Scientist: The target is a bacterial DUF4279 domain-containing protein: MNTFRFKISLRFFGSSFDPSDLSTELGIKPTRMWKAGERRTTPKGRELEGIYDESYCTFNIERHGEENLSETLERALASFGQYKDIFHRICIEGGRIEFFIGWFSVGNSGDTLPYKLMSKLAELEIDLALDVYGSNETCVETGTEEVE

The starting nanobody, numbered sequentially along its chain, is: EVQLVESGGGLVEAGGSLRLSCVASGLTSDLEYMAWFRQVPGQEREFVSHIRWKSGAAYYADSVKGRFTISRDNAKNAMYLQMNELKPDDTAVYYCAALYSPTTNLAKPSKYDFWGQGTQVTVSS

The two are predicted to dock like this:
Amino acid sequence: MNTFRFKISLRFFGSSFDPSDLSTELGIKPTRMWKAGERRTTPKGRELEGIYDESYCTFNIERHGEENLSETLERALASFGQYKDIFHRICIEGGRIEFFIGWFSVGNSGDTLPYKLMSKLAELEIDLALDVYGSNETCVETGTEEVE
Amino acid sequence: EVQLVESGGGLVEAGGSLRLSCVASGLTSDLEYMAWFRQVPGQEREFVSHIRWKSGAAYYADSVKGRFTISRDNAKNAMYLQMNELKPDDTAVYYCAALYSPTTNLAKPSKYDFWGQGTQVTVSS
């Protein structure tokens, strides 16, 4: 199995939820958030014109010990099972929830996401967003350049 | 301060090609996307294409898919739009834009934080 490094965040988008309330409910501190109606700013806090017309909230999902990608996702999903109704409400109101996965490799790499994991993602209405970074030092799959 | 400067516009016959460039200064590591929009006088800006800055993953409006190619050069802080098989309907002022705030709607001009001044593309029939 080819090795890769990964970083995972859980991202919420929607016009109808309050990021602070979500953070309190989940018991997790977000790394970045804003509420619909707030003044837009750069990440460093410089003001921009206009307001956010949708809320955003992102949480870092830490890898524990020697977990691989699937194990990290399974543990995170198990911890979120009790919030199924909250997640569903965000999605039916036009929002979106995703695991945003940075995938960093030097050469060819791959992994298998078990179908039971995919079933739990679907149950909680969470998308997978893969952001793949491949090195061109030896061998690179060109298909990864079109993945969002 | 982030500044974006477009170039490469001009007059071209239908079926021809142009390559637009957007050179950026003041970009920070938090940049999420860069995009091309276009505008015909009296109309709102229309989404053309976006590129995820770090990965290079590209997305296109249906009207240009297969004809236009977006690319970027992180080392030069530059974004490009290769426009092939140009049609009179592609006539517009083309703008580059930069986005630092993640969003579900990358085609919406109001989501973008910084804009260039635009470059005119005119396609004659």

Colleague: All structures and binding effects here are computed, with nothing measured.

Scientist: The first round changes the binder's Y to G at position 33, R to K at position 52 and S to P at position 55. What happens?

Colleague: Predicted binding is weaker, with no reliable pose, so the starting design remains the reference. In CDR2, R52 packs against target F100 and forms a salt bridge with D131, to which S55 hydrogen-bonds. Proline lacks serine's hydroxyl, which may matter, though the substitutions can't be separated.

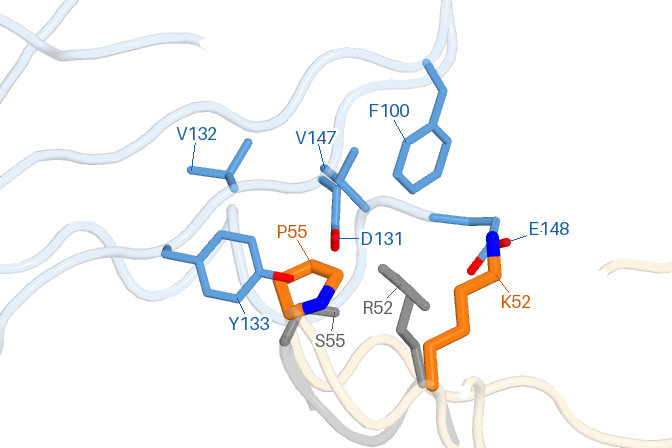
R to K at position 52 and S to P at position 55, overlaid on the reference pose near target F100 and D131, with old side chains gray, new ones orange and target residues blue. In every panel, a dashed line is a polar contact in that particular model; the text counts only contacts that most of the models share.

Scientist: What about Y to L at position 33, P to E at position 102 and F to Y at position 114?

Colleague: Computed binding goes down, and the placement becomes uncertain. P102 in CDR3 rests against the target's F13, W34 and Y56, an aromatic patch that probably suits a charged glutamate poorly.

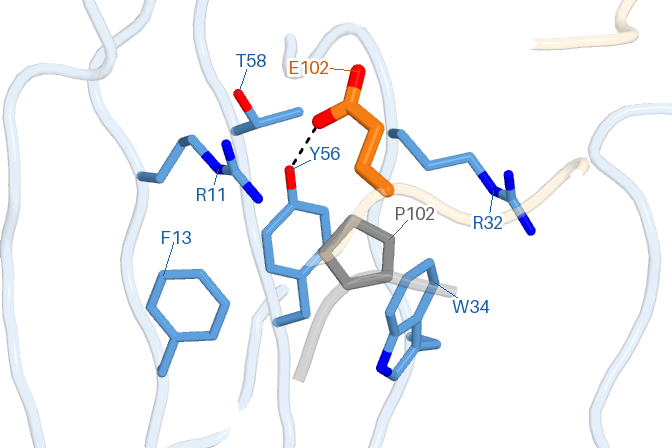
P to E at position 102, with target F13, W34 and Y56.

Scientist: And K to L at position 54, A to S at position 57 and T to E at position 104?

Colleague: The calculation disfavors them and finds no convincing pose. Binder K54 lies against target Y133, while T104 in CDR3 hydrogen-bonds to target E54 through backbone and side chain. Glutamate there could repel that acid.

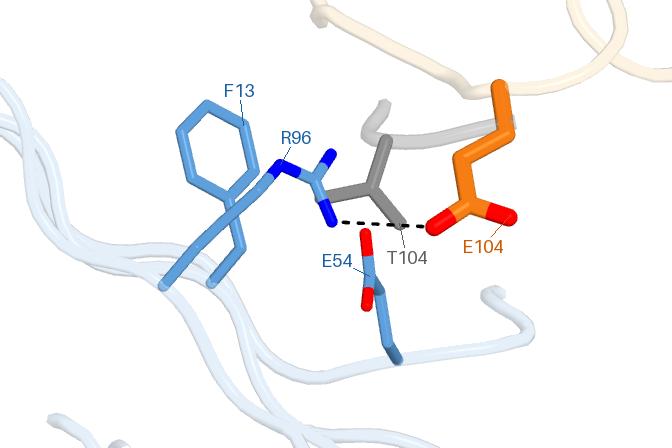
T to E at position 104, with target F13, E54 and R96.

Scientist: Suppose we take G to H at position 56, T to N at position 104 and S to D at position 110?

Colleague: That is predicted to be damaging, again without a dependable pose. Binder G56 has no lasting contact and S110 only grazes target R40. Asparagine might miss threonine's hydrogen-bond geometry, but that is a guess.

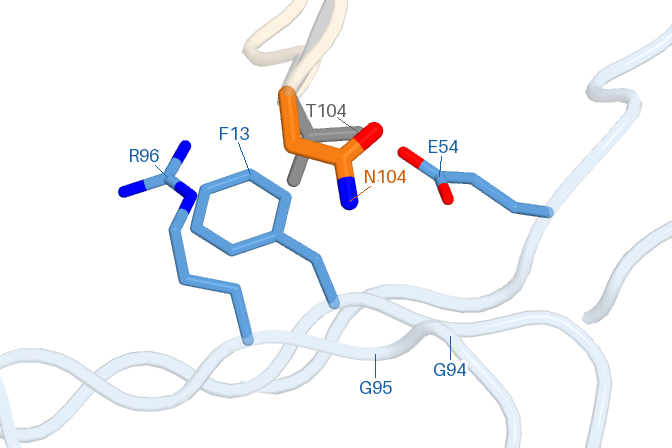
T to N at position 104, with target F13, E54 and R96.

Scientist: How about S to I at position 55, S to V at position 101 and T to Y at position 104?

Colleague: Predicted binding is weaker, with the pose unresolved. Isoleucine cannot keep S55's hydrogen bond to target D131, and tyrosine may be too large where T104 meets target F13, E54 and R96.

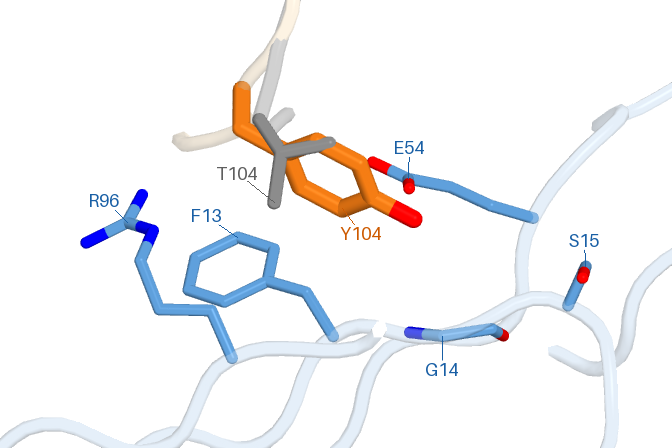
T to Y at position 104, overlaid on the reference pose by target F13, E54 and R96.

Scientist: What follows from A to V at position 57, Y to K at position 100 and S to I at position 101?

Colleague: Computed binding goes down, and no clear pose emerges. In the reference, binder Y100 touches target P43 and bonds through its backbone to R32, while S101 sits against W34. Lysine may be unwelcome near that arginine.

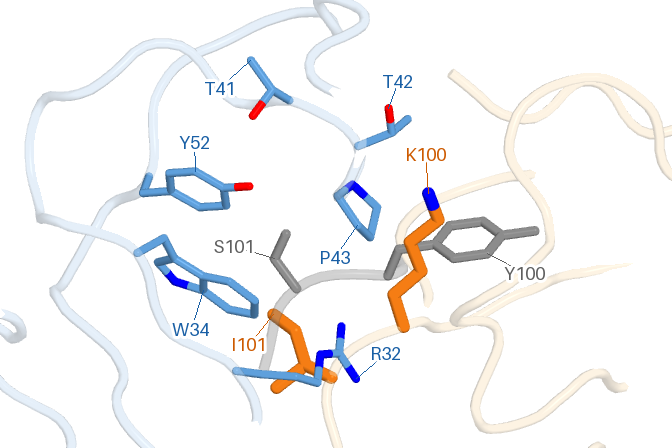
Y to K at position 100 and S to I at position 101, with target R32, W34 and P43.

Scientist: What does D to Q at position 113 do alone?

Colleague: It is predicted to be advantageous and becomes the reference. This CDR3 residue gives up its salt bridge with target R40 but still touches L48, and binder S110's backbone now bonds to R40. That new bond may compensate, though binder P102 and F114 also lose some packing, so the contacts don't fully explain the gain.

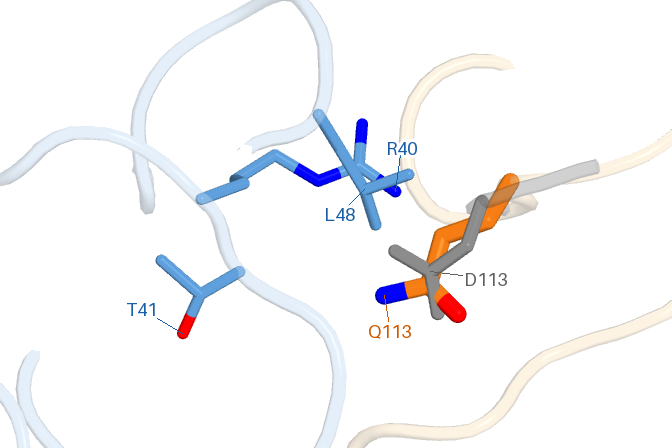
D to Q at position 113, with target R40 and L48.

Scientist: Then D to E at position 30, A to M at position 57 and T to S at position 104?

Colleague: Predicted binding is stronger, and all three are carried forward. The pose shifts. In CDR1, D30 only touched target P43, whereas the longer E30 hydrogen-bonds to T42 and the K44 backbone and pairs with R46, plausibly suiting this basic loop. Binder M57 makes new contact with target D131 and V132, and S104 keeps the bonds to target E54. No single substitution can take the credit.

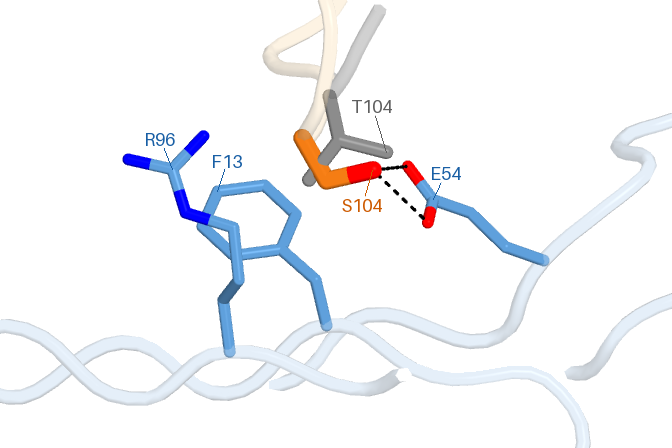
T to S at position 104, with target F13, E54 and R96.

Scientist: What of T to H at position 103?

Colleague: It is disfavored by the calculation. Threonine in this CDR3 position hydrogen-bonds to target E54; histidine only leans on it and bonds to D53 instead. Salt bridges from binder K111 to target E54 and binder K54 to target E148 also disappear. The small hydroxyl seems the better fit.

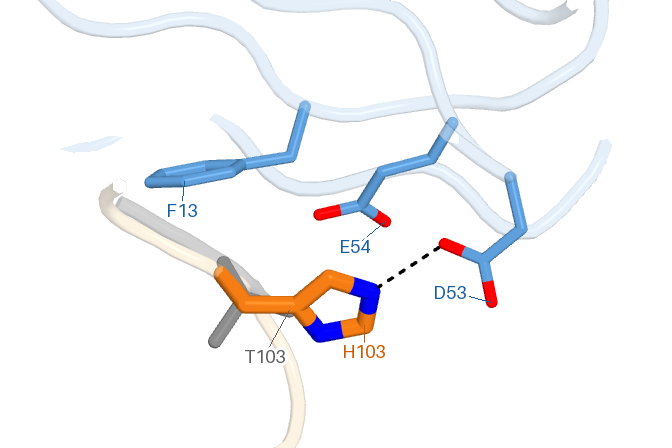
T to H at position 103, with target D53 and E54.

Scientist: Consider S to G at position 29, L to I at position 99 and K to M at position 111.

Colleague: Computed binding goes down sharply, leaving no trustworthy pose. Binder S29 and L99 make little contact. Methionine cannot keep K111's salt bridges to target D53 and E54, but their importance isn't established by a combined change.

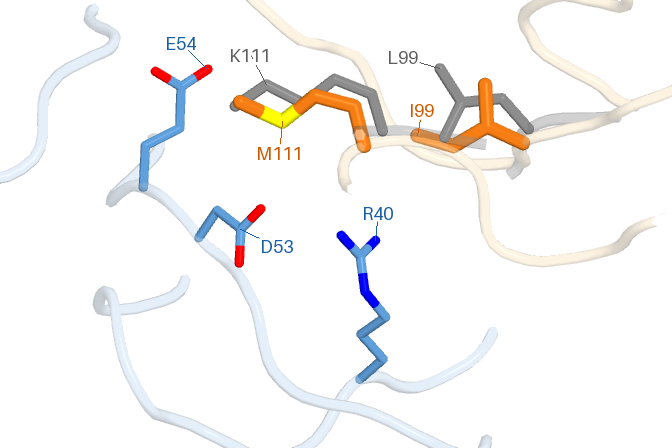
K to M at position 111 and L to I at position 99, with target R40, D53 and E54.

Scientist: And L to P at position 99, S to T at position 110 and Q to H at position 113?

Colleague: Predicted binding is much weaker, and the binder's placement is unclear. All three CDR3 positions sit by target R40, with Q113 packed against it. Proline might distort the loop, but these light contacts don't explain the drop.

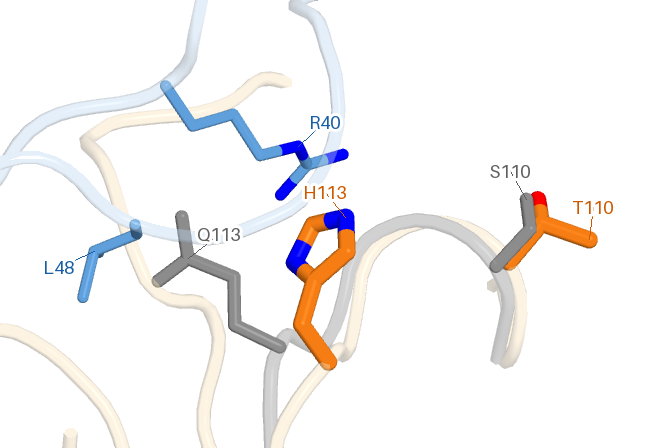
Q to H at position 113 and S to T at position 110, overlaid on the reference pose by target R40 and L48.

Scientist: How do R to E at position 52, Y to Q at position 100 and P to A at position 102 fare?

Colleague: They are strongly disfavored by the calculation, with no settled pose. Glutamate would face target D131 with a like charge. The other substitutions remove the binder rings that cover target T42 and L48 and the aromatic patch, probably costing packing.

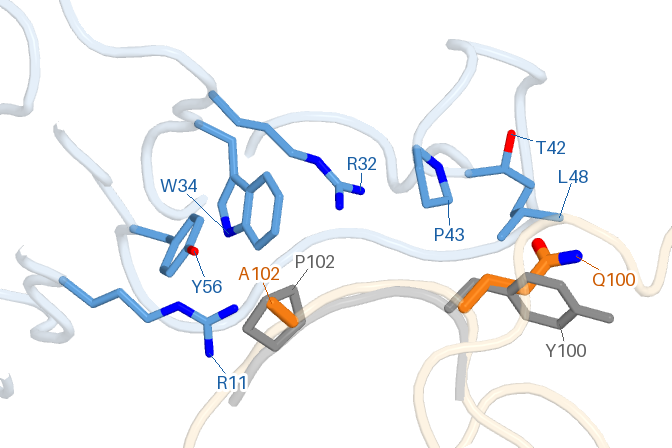
P to A at position 102 and Y to Q at position 100, overlaid on the reference pose by target W34, T42, L48 and Y56.

Scientist: What about S to Y at position 101, K to P at position 111 and F to G at position 114?

Colleague: Computed binding goes up, making this the reference. Where serine touched only target W34, tyrosine also packs against R40 and Y52 and hydrogen-bonds to R40, plausibly filling available space. Binder S110's backbone regains its bond to R40, and Q113 bonds to the target's E49 backbone. Meanwhile P111 loses the lysine's salt bridges and G114 leaves target L48, so those contacts are dispensable in this combination.

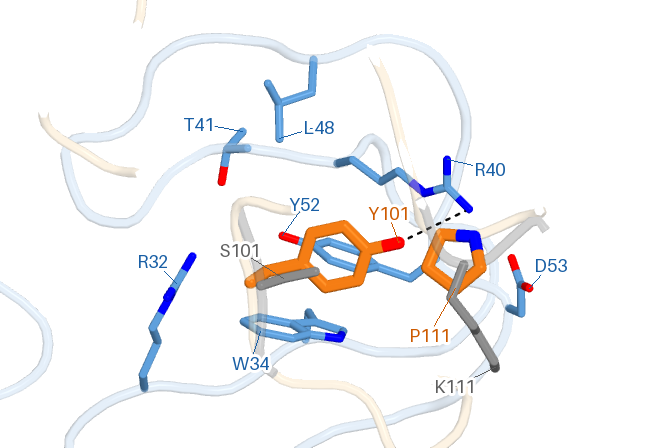
S to Y at position 101 and K to P at position 111, with target W34, R40, Y52 and D53.

Scientist: And S to R at position 104?

Colleague: Predicted binding is weaker. Arginine gains a salt bridge with target E54 and a bond to the G94 backbone, but approaches the positively charged R96. The hydrogen bonds that binder S104 and T103 made to E54 are lost. That suggests a small hydroxyl is preferable, consistent with the other variants here.

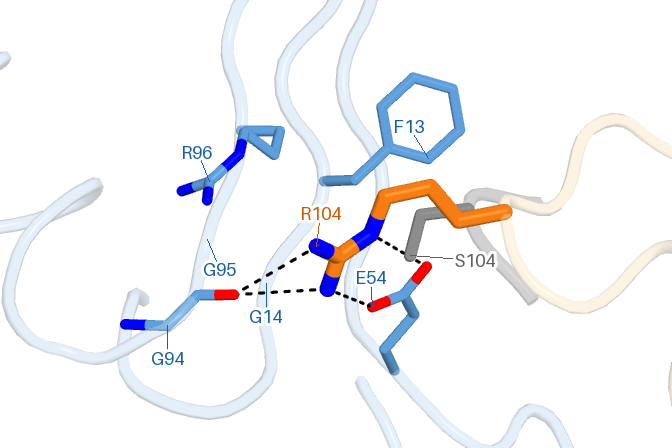
S to R at position 104, with target E54, G94 and R96.

Scientist: What happens with K to N at position 54, Y to N at position 101 and P to F at position 102?

Colleague: They are predicted to be very damaging, and no credible pose appears. Asparagine probably cannot span target W34, R40 and Y52 as Y101 does, and phenylalanine may crowd P102's site. Binder K54's contact with target Y133 is also at stake.

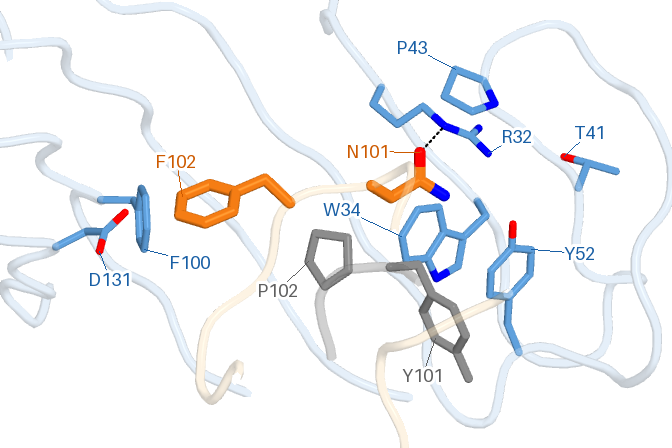
Y to N at position 101 and P to F at position 102, with target R32, W34 and Y52.

Scientist: And R to G at position 52, Y to F at position 100 and Y to R at position 101?

Colleague: Computed binding goes down steeply, with the pose undetermined. Glycine removes the side chain that pairs with target D131, and arginine at 101 would approach target R40. Either could contribute, and the milder phenylalanine substitution can't be judged separately.

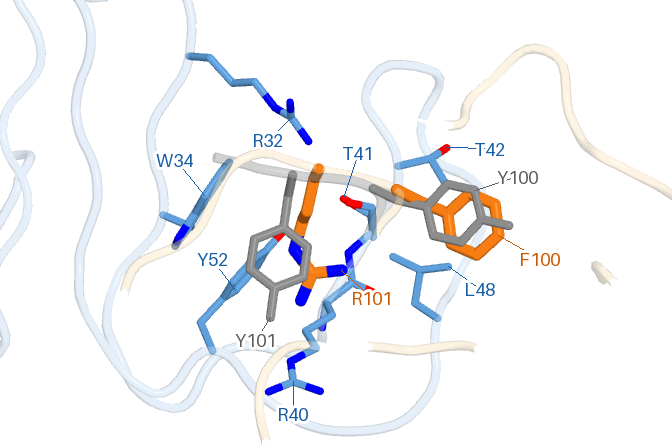
Y to R at position 101 and Y to F at position 100, overlaid on the reference pose by target W34, R40, T42 and Y52.

Scientist: Which design comes out best?

Colleague: The reference from round 13, with a confidently modelled interface and far stronger predicted binding than the start. It carries binder E30, M57, Y101, S104, P111, Q113 and G114: EVQLVESGGGLVEAGGSLRLSCVASGLTSELEYMAWFRQVPGQEREFVSHIRWKSGMAYYADSVKGRFTISRDNAKNAMYLQMNELKPDDTAVYYCAALYYPTSNLAKPSPYQGWGQGTQVTVSS

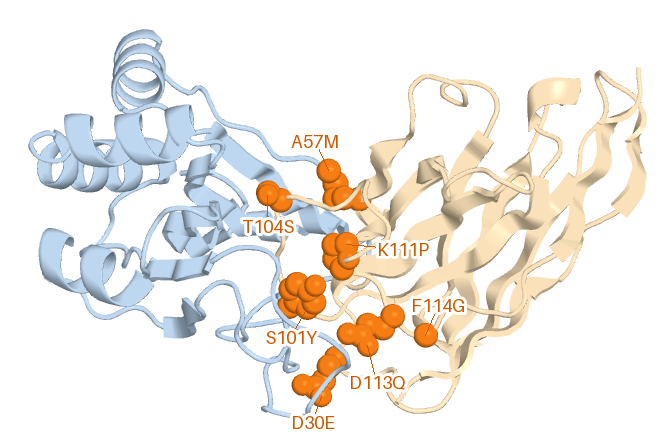
The final complex, with the target pale blue, the binder pale orange and side chains differing from the start as orange spheres.

Scientist: So what does this target want from a binder?

Colleague: The predictions favor a CDR3 with tyrosine at 100 against target T42 and L48, tyrosine at 101 against W34, R40 and Y52, and compact proline at 102 on the aromatic patch. Small hydroxyl residues at 103 and 104 serve target E54, and neutral glutamine is preferred to aspartate at 113. In CDR2, binder R52 and S55 hold target D131 while K54 meets Y133; in CDR1, E30 engages the target loop from T42 to K44.

The predictions argue against bulky residues at 103 and 104, and against trading their hydrogen bonds for a salt bridge. Charge at 102 and loss of arginine at 52 also look worth avoiding, though that evidence comes only from combined substitutions.